User: The target is Microcin J25-processing protein McjB C-terminal domain-containing protein, from Gammaproteobacteria.

Target sequence: MKDSIIVDIRKVRTALESFDKSDFHYKTCFYKCLDGFPSGCCGDTSNLLGLFLKTAYGKDSLYVSGKGLGNNREKSHAWLLYDDYIIDITADQFNSIGYNLDKVIVSKSSDFHESFSRIDRHEINYDSLCKTPIAGVLHKVNERIRSRRL

Starting nanobody, numbered sequentially like the target: QVQLVESVGGLVQPGDSLRLSCAASGPTFDNYAVAWFRQVPGKEREFVSHIYTNGRAKYADSVEGRFTISRDSAKRTVYLQMNTLAPEDTAAYYCAARLPLGTSDLSPEKYDSWGQGTLVTVSS

This is the structural model for those sequences.
Amino acid sequence: MKDSIIVDIRKVRTALESFDKSDFHYKTCFYKCLDGFPSGCCGDTSNLLGLFLKTAYGKDSLYVSGKGLGNNREKSHAWLLYDDYIIDITADQFNSIGYNLDKVIVSKSSDFHESFSRIDRHEINYDSLCKTPIAGVLHKVNERIRSRRL
Amino acid sequence: QVQLVESVGGLVQPGDSLRLSCAASGPTFDNYAVAWFRQVPGKEREFVSHIYTNGRAKYADSVEGRFTISRDSAKRTVYLQMNTLAPEDTAAYYCAARLPLGTSDLSPEKYDSWGQGTLVTVSS
């Protein structure tokens, strides 16, 4: 994967961290999350990042959902598959229960992502996604990246 | 923190089998991946096998087909079944544990908890 794409993914994570949750649209997980980003935001973040990569680089991502993590196999998570890379910018929410995961994961192989007992891949419908509040969040993210000259 | 205790190893003949166990203390065993490493004096620790939290396994090329790693959640134990042992399998064997990482790096420094090691000797 080109280093410039990894840099942009890091900028998206940094921009998301820079907002107060009240700045986000009330229907998104970014607004609704009790403990703040990234907690509880994996799905909306994955869709947002997929839209970012599509608009910035013209390539499709797969939305990946994983289920069955942990002692009771209760925990679920979402991330992207892009050019055979696992991309995850919310995995560190699990550090509160003892994991030691980076804020930005870009890897062809990941023990954490392989630890889910069920993994499903879904194509992203970008036309539909553009009609949701996620498009507005992406606009805010892009403006924050520009304004901070990231 | 998980604490790990290996079973007693042994002295065996070429072609023999031996089973090692690694007992873990603590209620979060199912969250940990466990690996076996081995070390010959004067050499670096060598990866042997890794069992993911979901029960999938990975093996070093030198042991694949001969060794089998497994886990028993009820007993909080990981096993290494070593078949068709040869003198080159002689080493101190260590179990190690970690919570899964966002990579597939199997380097020893990526494991947080280690057993004390147990000696396996295959006569020449």

Reply: All structures and outcomes here are computed, and none has been checked by experiment.

User: What does L99->V + P100->Y + G102->A do in the nanobody's CDR3?

Reply: It is predicted to be severely damaging. Originally, L99 rests against target G98 and Y99, P100 nestles against target Y99, D111 and F112, and the G102 backbone hydrogen-bonds to target S110. The mutant cannot be placed reliably, so its contacts are unknown and no single substitution can be blamed.

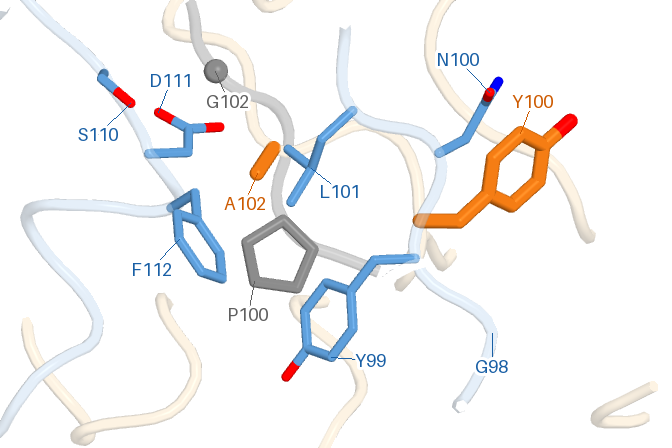
P100->Y and G102->A are overlaid on the earlier pose near target Y99, S110, D111 and F112, with old side chains gray, new ones orange and target residues blue. Each close-up shows one of several predicted models, with close polar atoms joined by dashes; the discussion ignores those that don't recur across predictions.

User: And P100->V alone?

Reply: The calculation disfavors it, and the binding mode becomes uncertain. Valine is also small and nonpolar, but lacks the ring that restrains proline's backbone. That ring probably shapes the loop to fit against target Y99, D111 and F112.

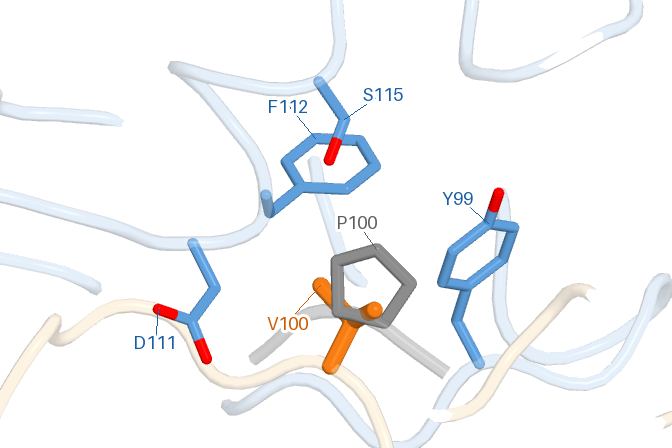
P100->V is shown with target Y99, D111, F112 and S115.

User: How about R98->Y + P100->R + L101->N + S104->G?

Reply: This mutant is strongly disfavored, with no dependable pose. It gives up the proline, R98's salt bridge to target D111, and the S104 hydroxyl near target S109. Binder L101 bonds to target D111 and F112 through its backbone, which asparagine could do only if the loop kept its shape.

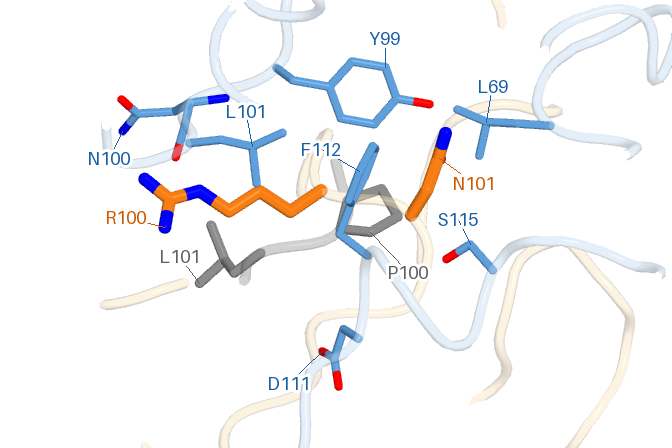
L101->N and P100->R are overlaid on the earlier pose beside target Y99, D111 and F112.

User: What happens with L101->F + T103->I + S104->T?

Reply: The prediction is that it is damaging. Binder L101 and T103 both pair with the backbone of target D111, while S104 bonds to target S109. All three replacements are bulkier and might disturb this close approach, but the model settles on no clear arrangement.

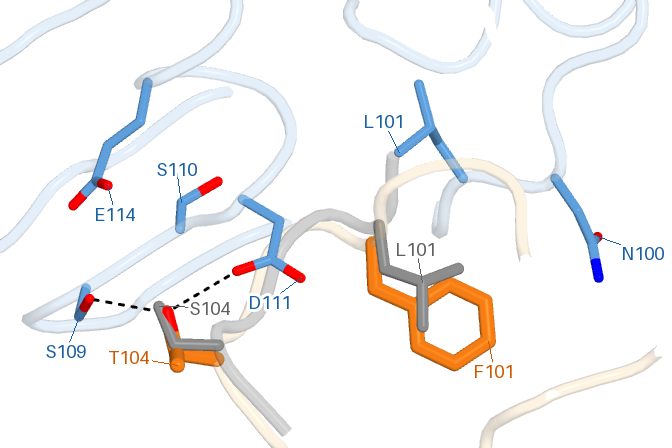
S104->T and L101->F appear with target S109, S110 and D111.

User: What about T28->H + T53->S + R56->K + L106->F, across all three CDRs?

Reply: This is predicted to be advantageous, and it becomes the current lead. In CDR1, H28 grazes target I97, where threonine had no steady partner. In CDR2, K56 preserves the salt bridge to target E114, while S53 only brushes target S115, losing threonine's hydrogen bond. Position 106 in CDR3 still makes no lasting contact, but the binder's L101 backbone gains a bond to target S110. The credit cannot be divided among the four.

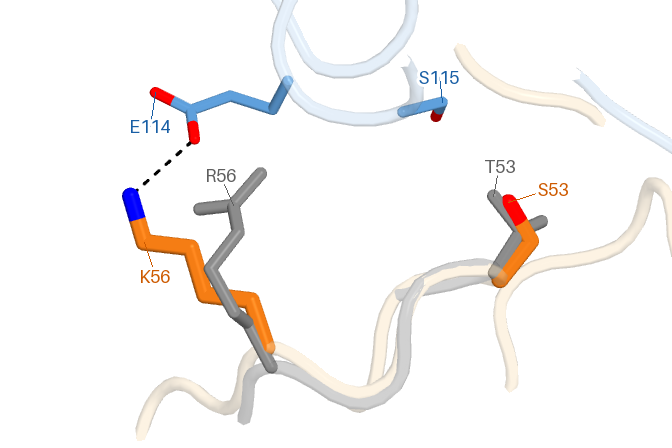
R56->K and T53->S are drawn with target E114 and S115.

User: How does R98->W fare on that lead?

Reply: The calculation favors it, so it is carried forward. Arginine's salt bridge to target D111 gives way to a hydrogen bond and packing, which suit an indole with its NH and broad face. Binder Y52 gains a bond to D111 too, H28 bonds to the target's I97 backbone, and N54 meets target G70. Together these may outweigh the lost charge pair and P100's lost contact with target Y99.

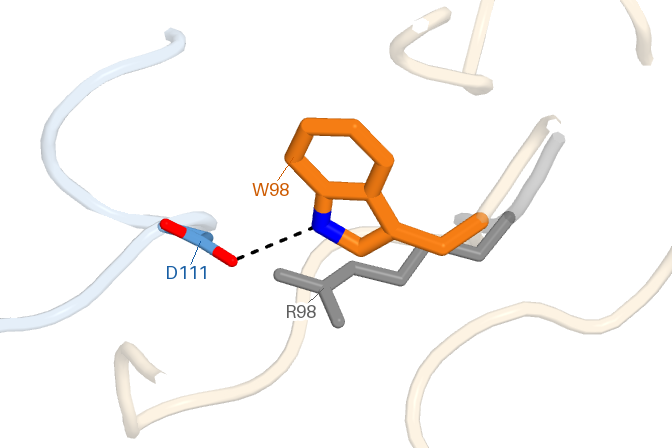
R98->W is shown beside target D111.

User: And A33->N + W98->R + Y111->F?

Reply: A large advantage is predicted, making this the current lead. R98 restores the salt bridge to target D111, and P100 again lies against target Y99. Unlike alanine, N33 in CDR1 lightly touches target D111 and S115. Binder position 111, in CDR3, has no steady contact before or after, and S104 loses some hydrogen bonds around target S109 to D111. These contacts do not explain so large a gain. Since tryptophan alone was preferred earlier, arginine's value may depend on its companions.

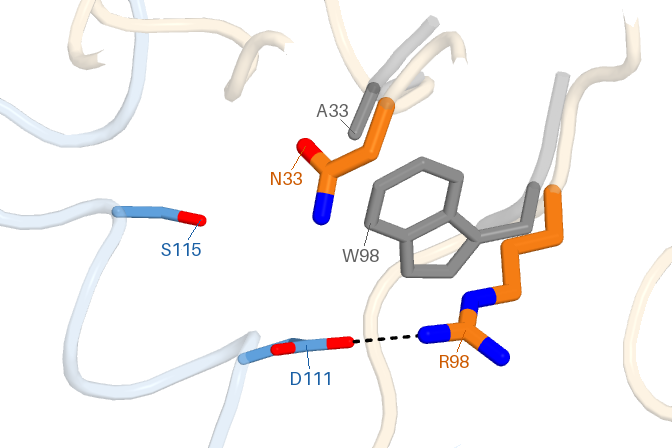
W98->R and A33->N appear with target D111 and S115.

User: What comes of D30->G + G102->L + F106->Y?

Reply: It is heavily disfavored, and no trustworthy pose emerges. In the lead, D30 and F106 only skim target N71 and D111, respectively, whereas the G102 backbone now bonds to target S107. Crowding from leucine is a plausible cause, though it is not isolated here.

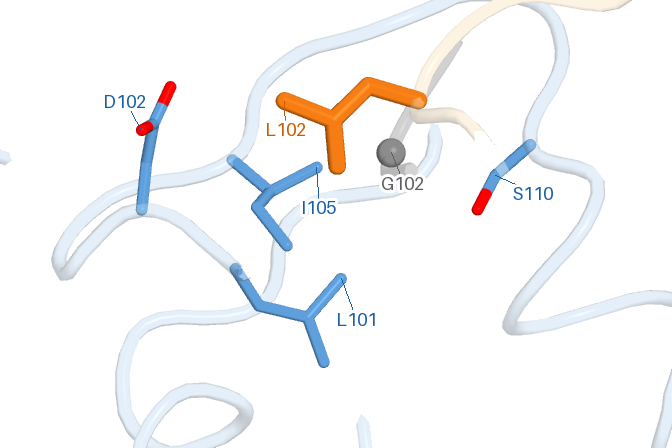
G102->L is drawn near target L101, D102, I105 and S110.

User: What does G102->R do by itself?

Reply: Severe damage is predicted. Arginine finds a salt bridge with target D102 and leans on target I105, but the bond to target S107 disappears. So do the bonds from binder L101 to target S110 and from binder Y52 and T103 to target D111. Accommodating a side chain here seems to shift the loop.

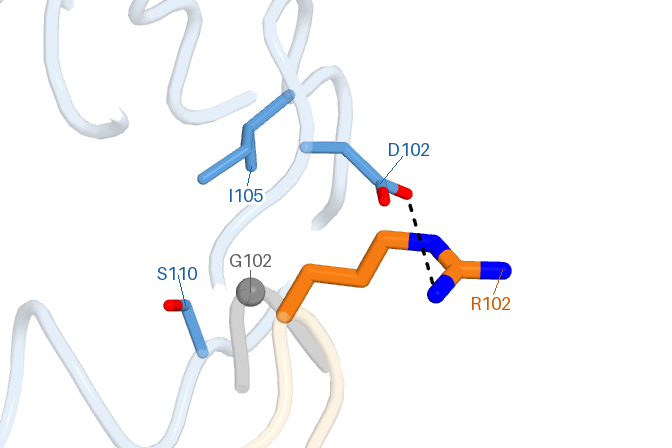
G102->R is shown with target D102, I105 and S110.

User: And G102->W?

Reply: It too is strongly disfavored by the calculation. Glycine's bond to target S107 has no identifiable successor, because the pose is unresolved. The large ring may not fit, or the loop may need backbone angles that glycine adopts most easily.

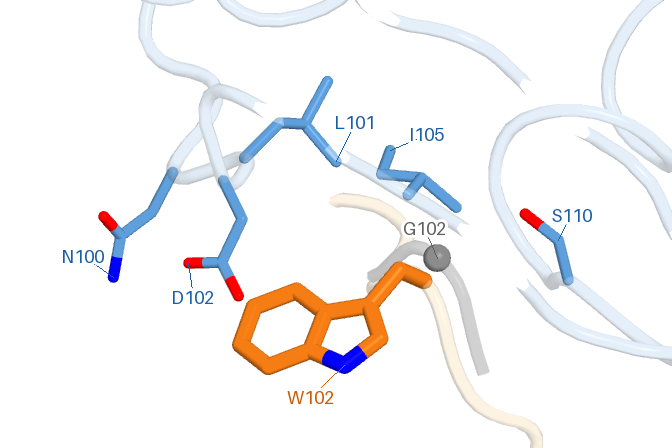
G102->W appears among target N100, L101, D102, I105 and S110.

User: How about Y52->Q + K56->R + G102->L + T103->R?

Reply: The combination is predicted to be very damaging, leaving the binder's placement unclear. It removes the Y52 ring that packs on target D111 and E114, replaces the lysine bonded to target E114 and F116, and enlarges two residues whose backbones bond to target S107 and D111. Losing G102 might suffice, given the single mutants.

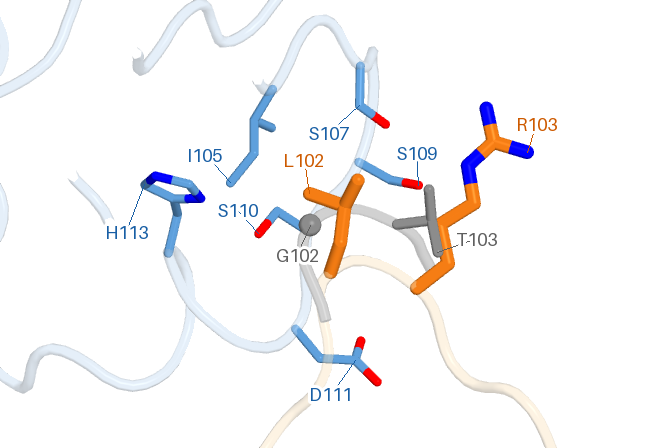
G102->L and T103->R are drawn near target I105, S107, S110 and D111.

User: What is the outcome for N31->D + N33->D + F106->E?

Reply: The calculation strongly disfavors it. Binder N31 bonds to the target's I97 backbone and to Y99, also packing on that ring, while D31 instead bonds to the target's N71 backbone. D33 puts negative charge beside target D111, which probably repels it, and E106 loses the faint touch on D111. Binder H28, Y52 and N54 also lose packing, and new bonds to target S109 and S110 do not compensate.

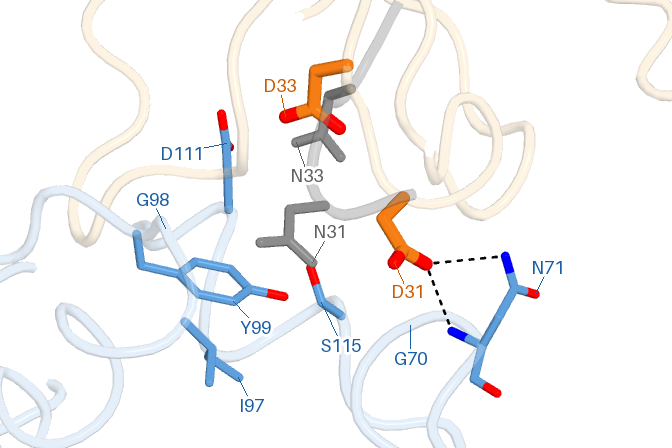
N31->D and N33->D are shown with target N71, I97, Y99 and D111.

User: And L101->W + G102->L + S104->I + F106->L?

Reply: This is predicted to be highly damaging, with no credible pose. It adds bulk along the stretch that bonds to target S107 and S109 through F112, and removes the S104 hydroxyl. With the glycine also gone, it says little about the other substitutions individually.

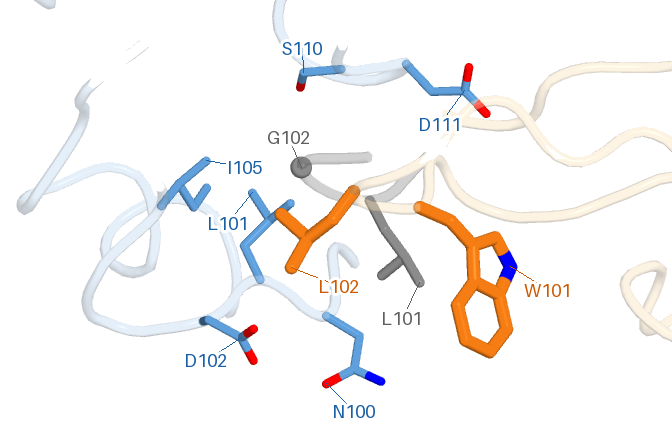
G102->L and L101->W appear near target I105, S110 and D111.

User: What about F106->L alone?

Reply: It is predicted to be tolerated, with essentially no change, so the current lead stays. The marginal contact with target D111 goes, and binder S104 gains a bond to target S109. The aromatic ring appears dispensable.

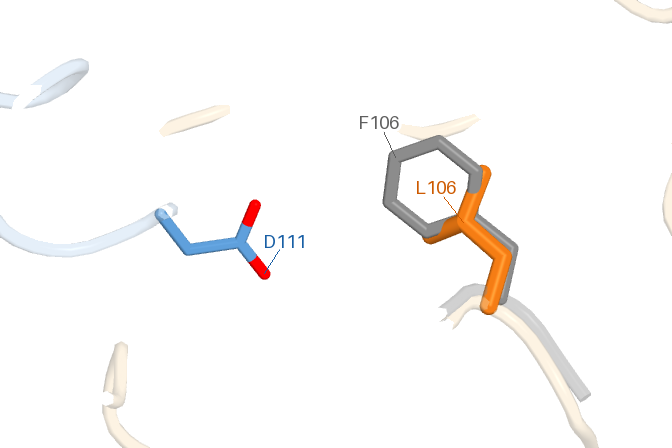
F106->L is drawn with target D111.

User: How does S104->W do?

Reply: It is sharply disfavored. Serine pairs with the target's S109 backbone and hydrogen-bonds to target D111. Tryptophan packs against both residues but makes neither bond, suggesting that this spot suits a small polar side chain.

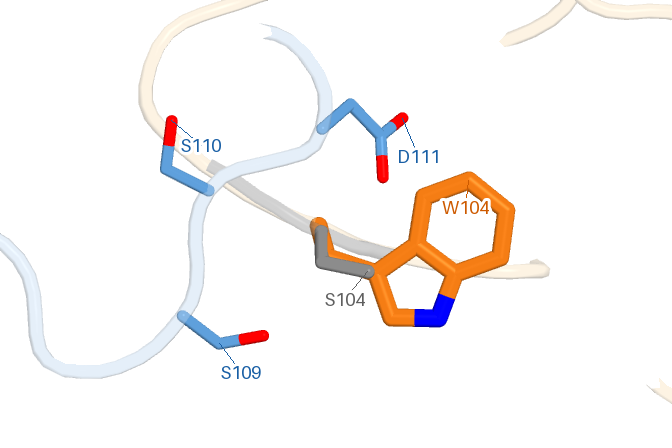
S104->W is shown beside target S109, S110 and D111.

User: And G102->Q?

Reply: The predicted damage is large. Glutamine keeps the backbone bond to target S107 and adds packing on target I105, yet binder L101 loses its bond to target S110, and S104 its backbone pairing with target S109. As with arginine, a local gain seems to cost the neighbors their alignment.

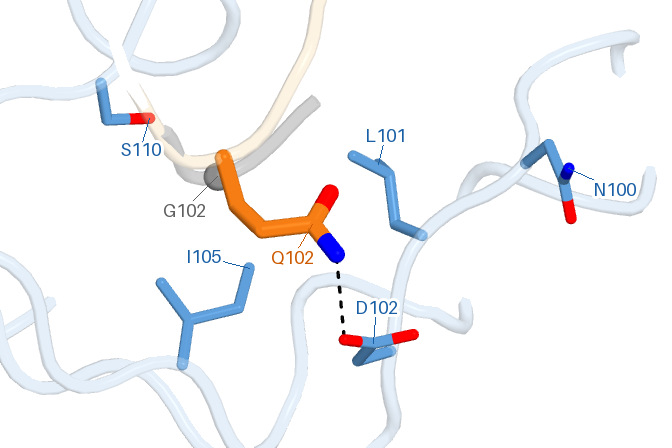
G102->Q appears with target D102, I105 and S110.

User: Which design is best overall?

Reply: The lead carrying T28->H + A33->N + T53->S + R56->K + L106->F + Y111->F, with R98 restored. Its predicted interface is confident and far better than the starting one.

Final sequence: QVQLVESVGGLVQPGDSLRLSCAASGPHFDNYNVAWFRQVPGKEREFVSHIYSNGKAKYADSVEGRFTISRDSAKRTVYLQMNTLAPEDTAAYYCAARLPLGTSDFSPEKFDSWGQGTLVTVSS

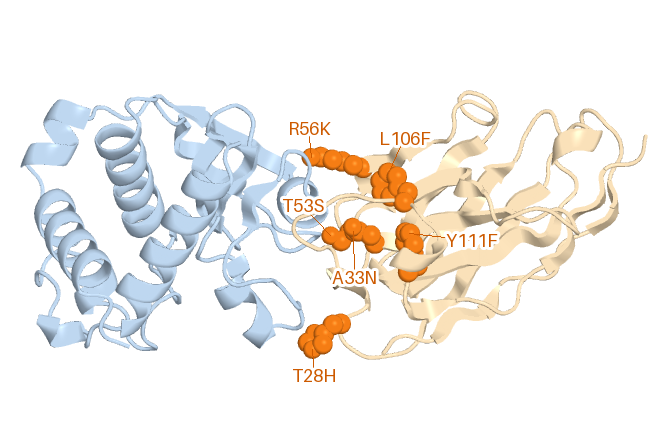
The whole final complex shows the target in pale blue, the binder in pale orange and side chains differing from the start as orange spheres.

User: What does this target want from a binder?

Reply: The predictions favor a CDR3 whose backbone, from 101 to 104, hydrogen-bonds to target S107 and S109 through F112. That fit appears to need proline at 100, glycine at 102 and a small polar residue such as serine at 104, with L99 and P100 covering target Y99.

Target D111 is the hub, met by binder Y52, S104 and a hydrogen-bond donor at 98: arginine in the best design, though tryptophan is favored in an earlier background. Target E114 pairs with a positive residue at binder 56, beside N54, while the neutral amide of binder N31 engages target I97 and Y99. Position 106 accepts phenylalanine or leucine.

The calculations argue against large side chains at 102 or 104, replacing P100, and a cluster of added acids around target D111. They do not reward extra side-chain contacts that come at the expense of the loop's backbone bonds.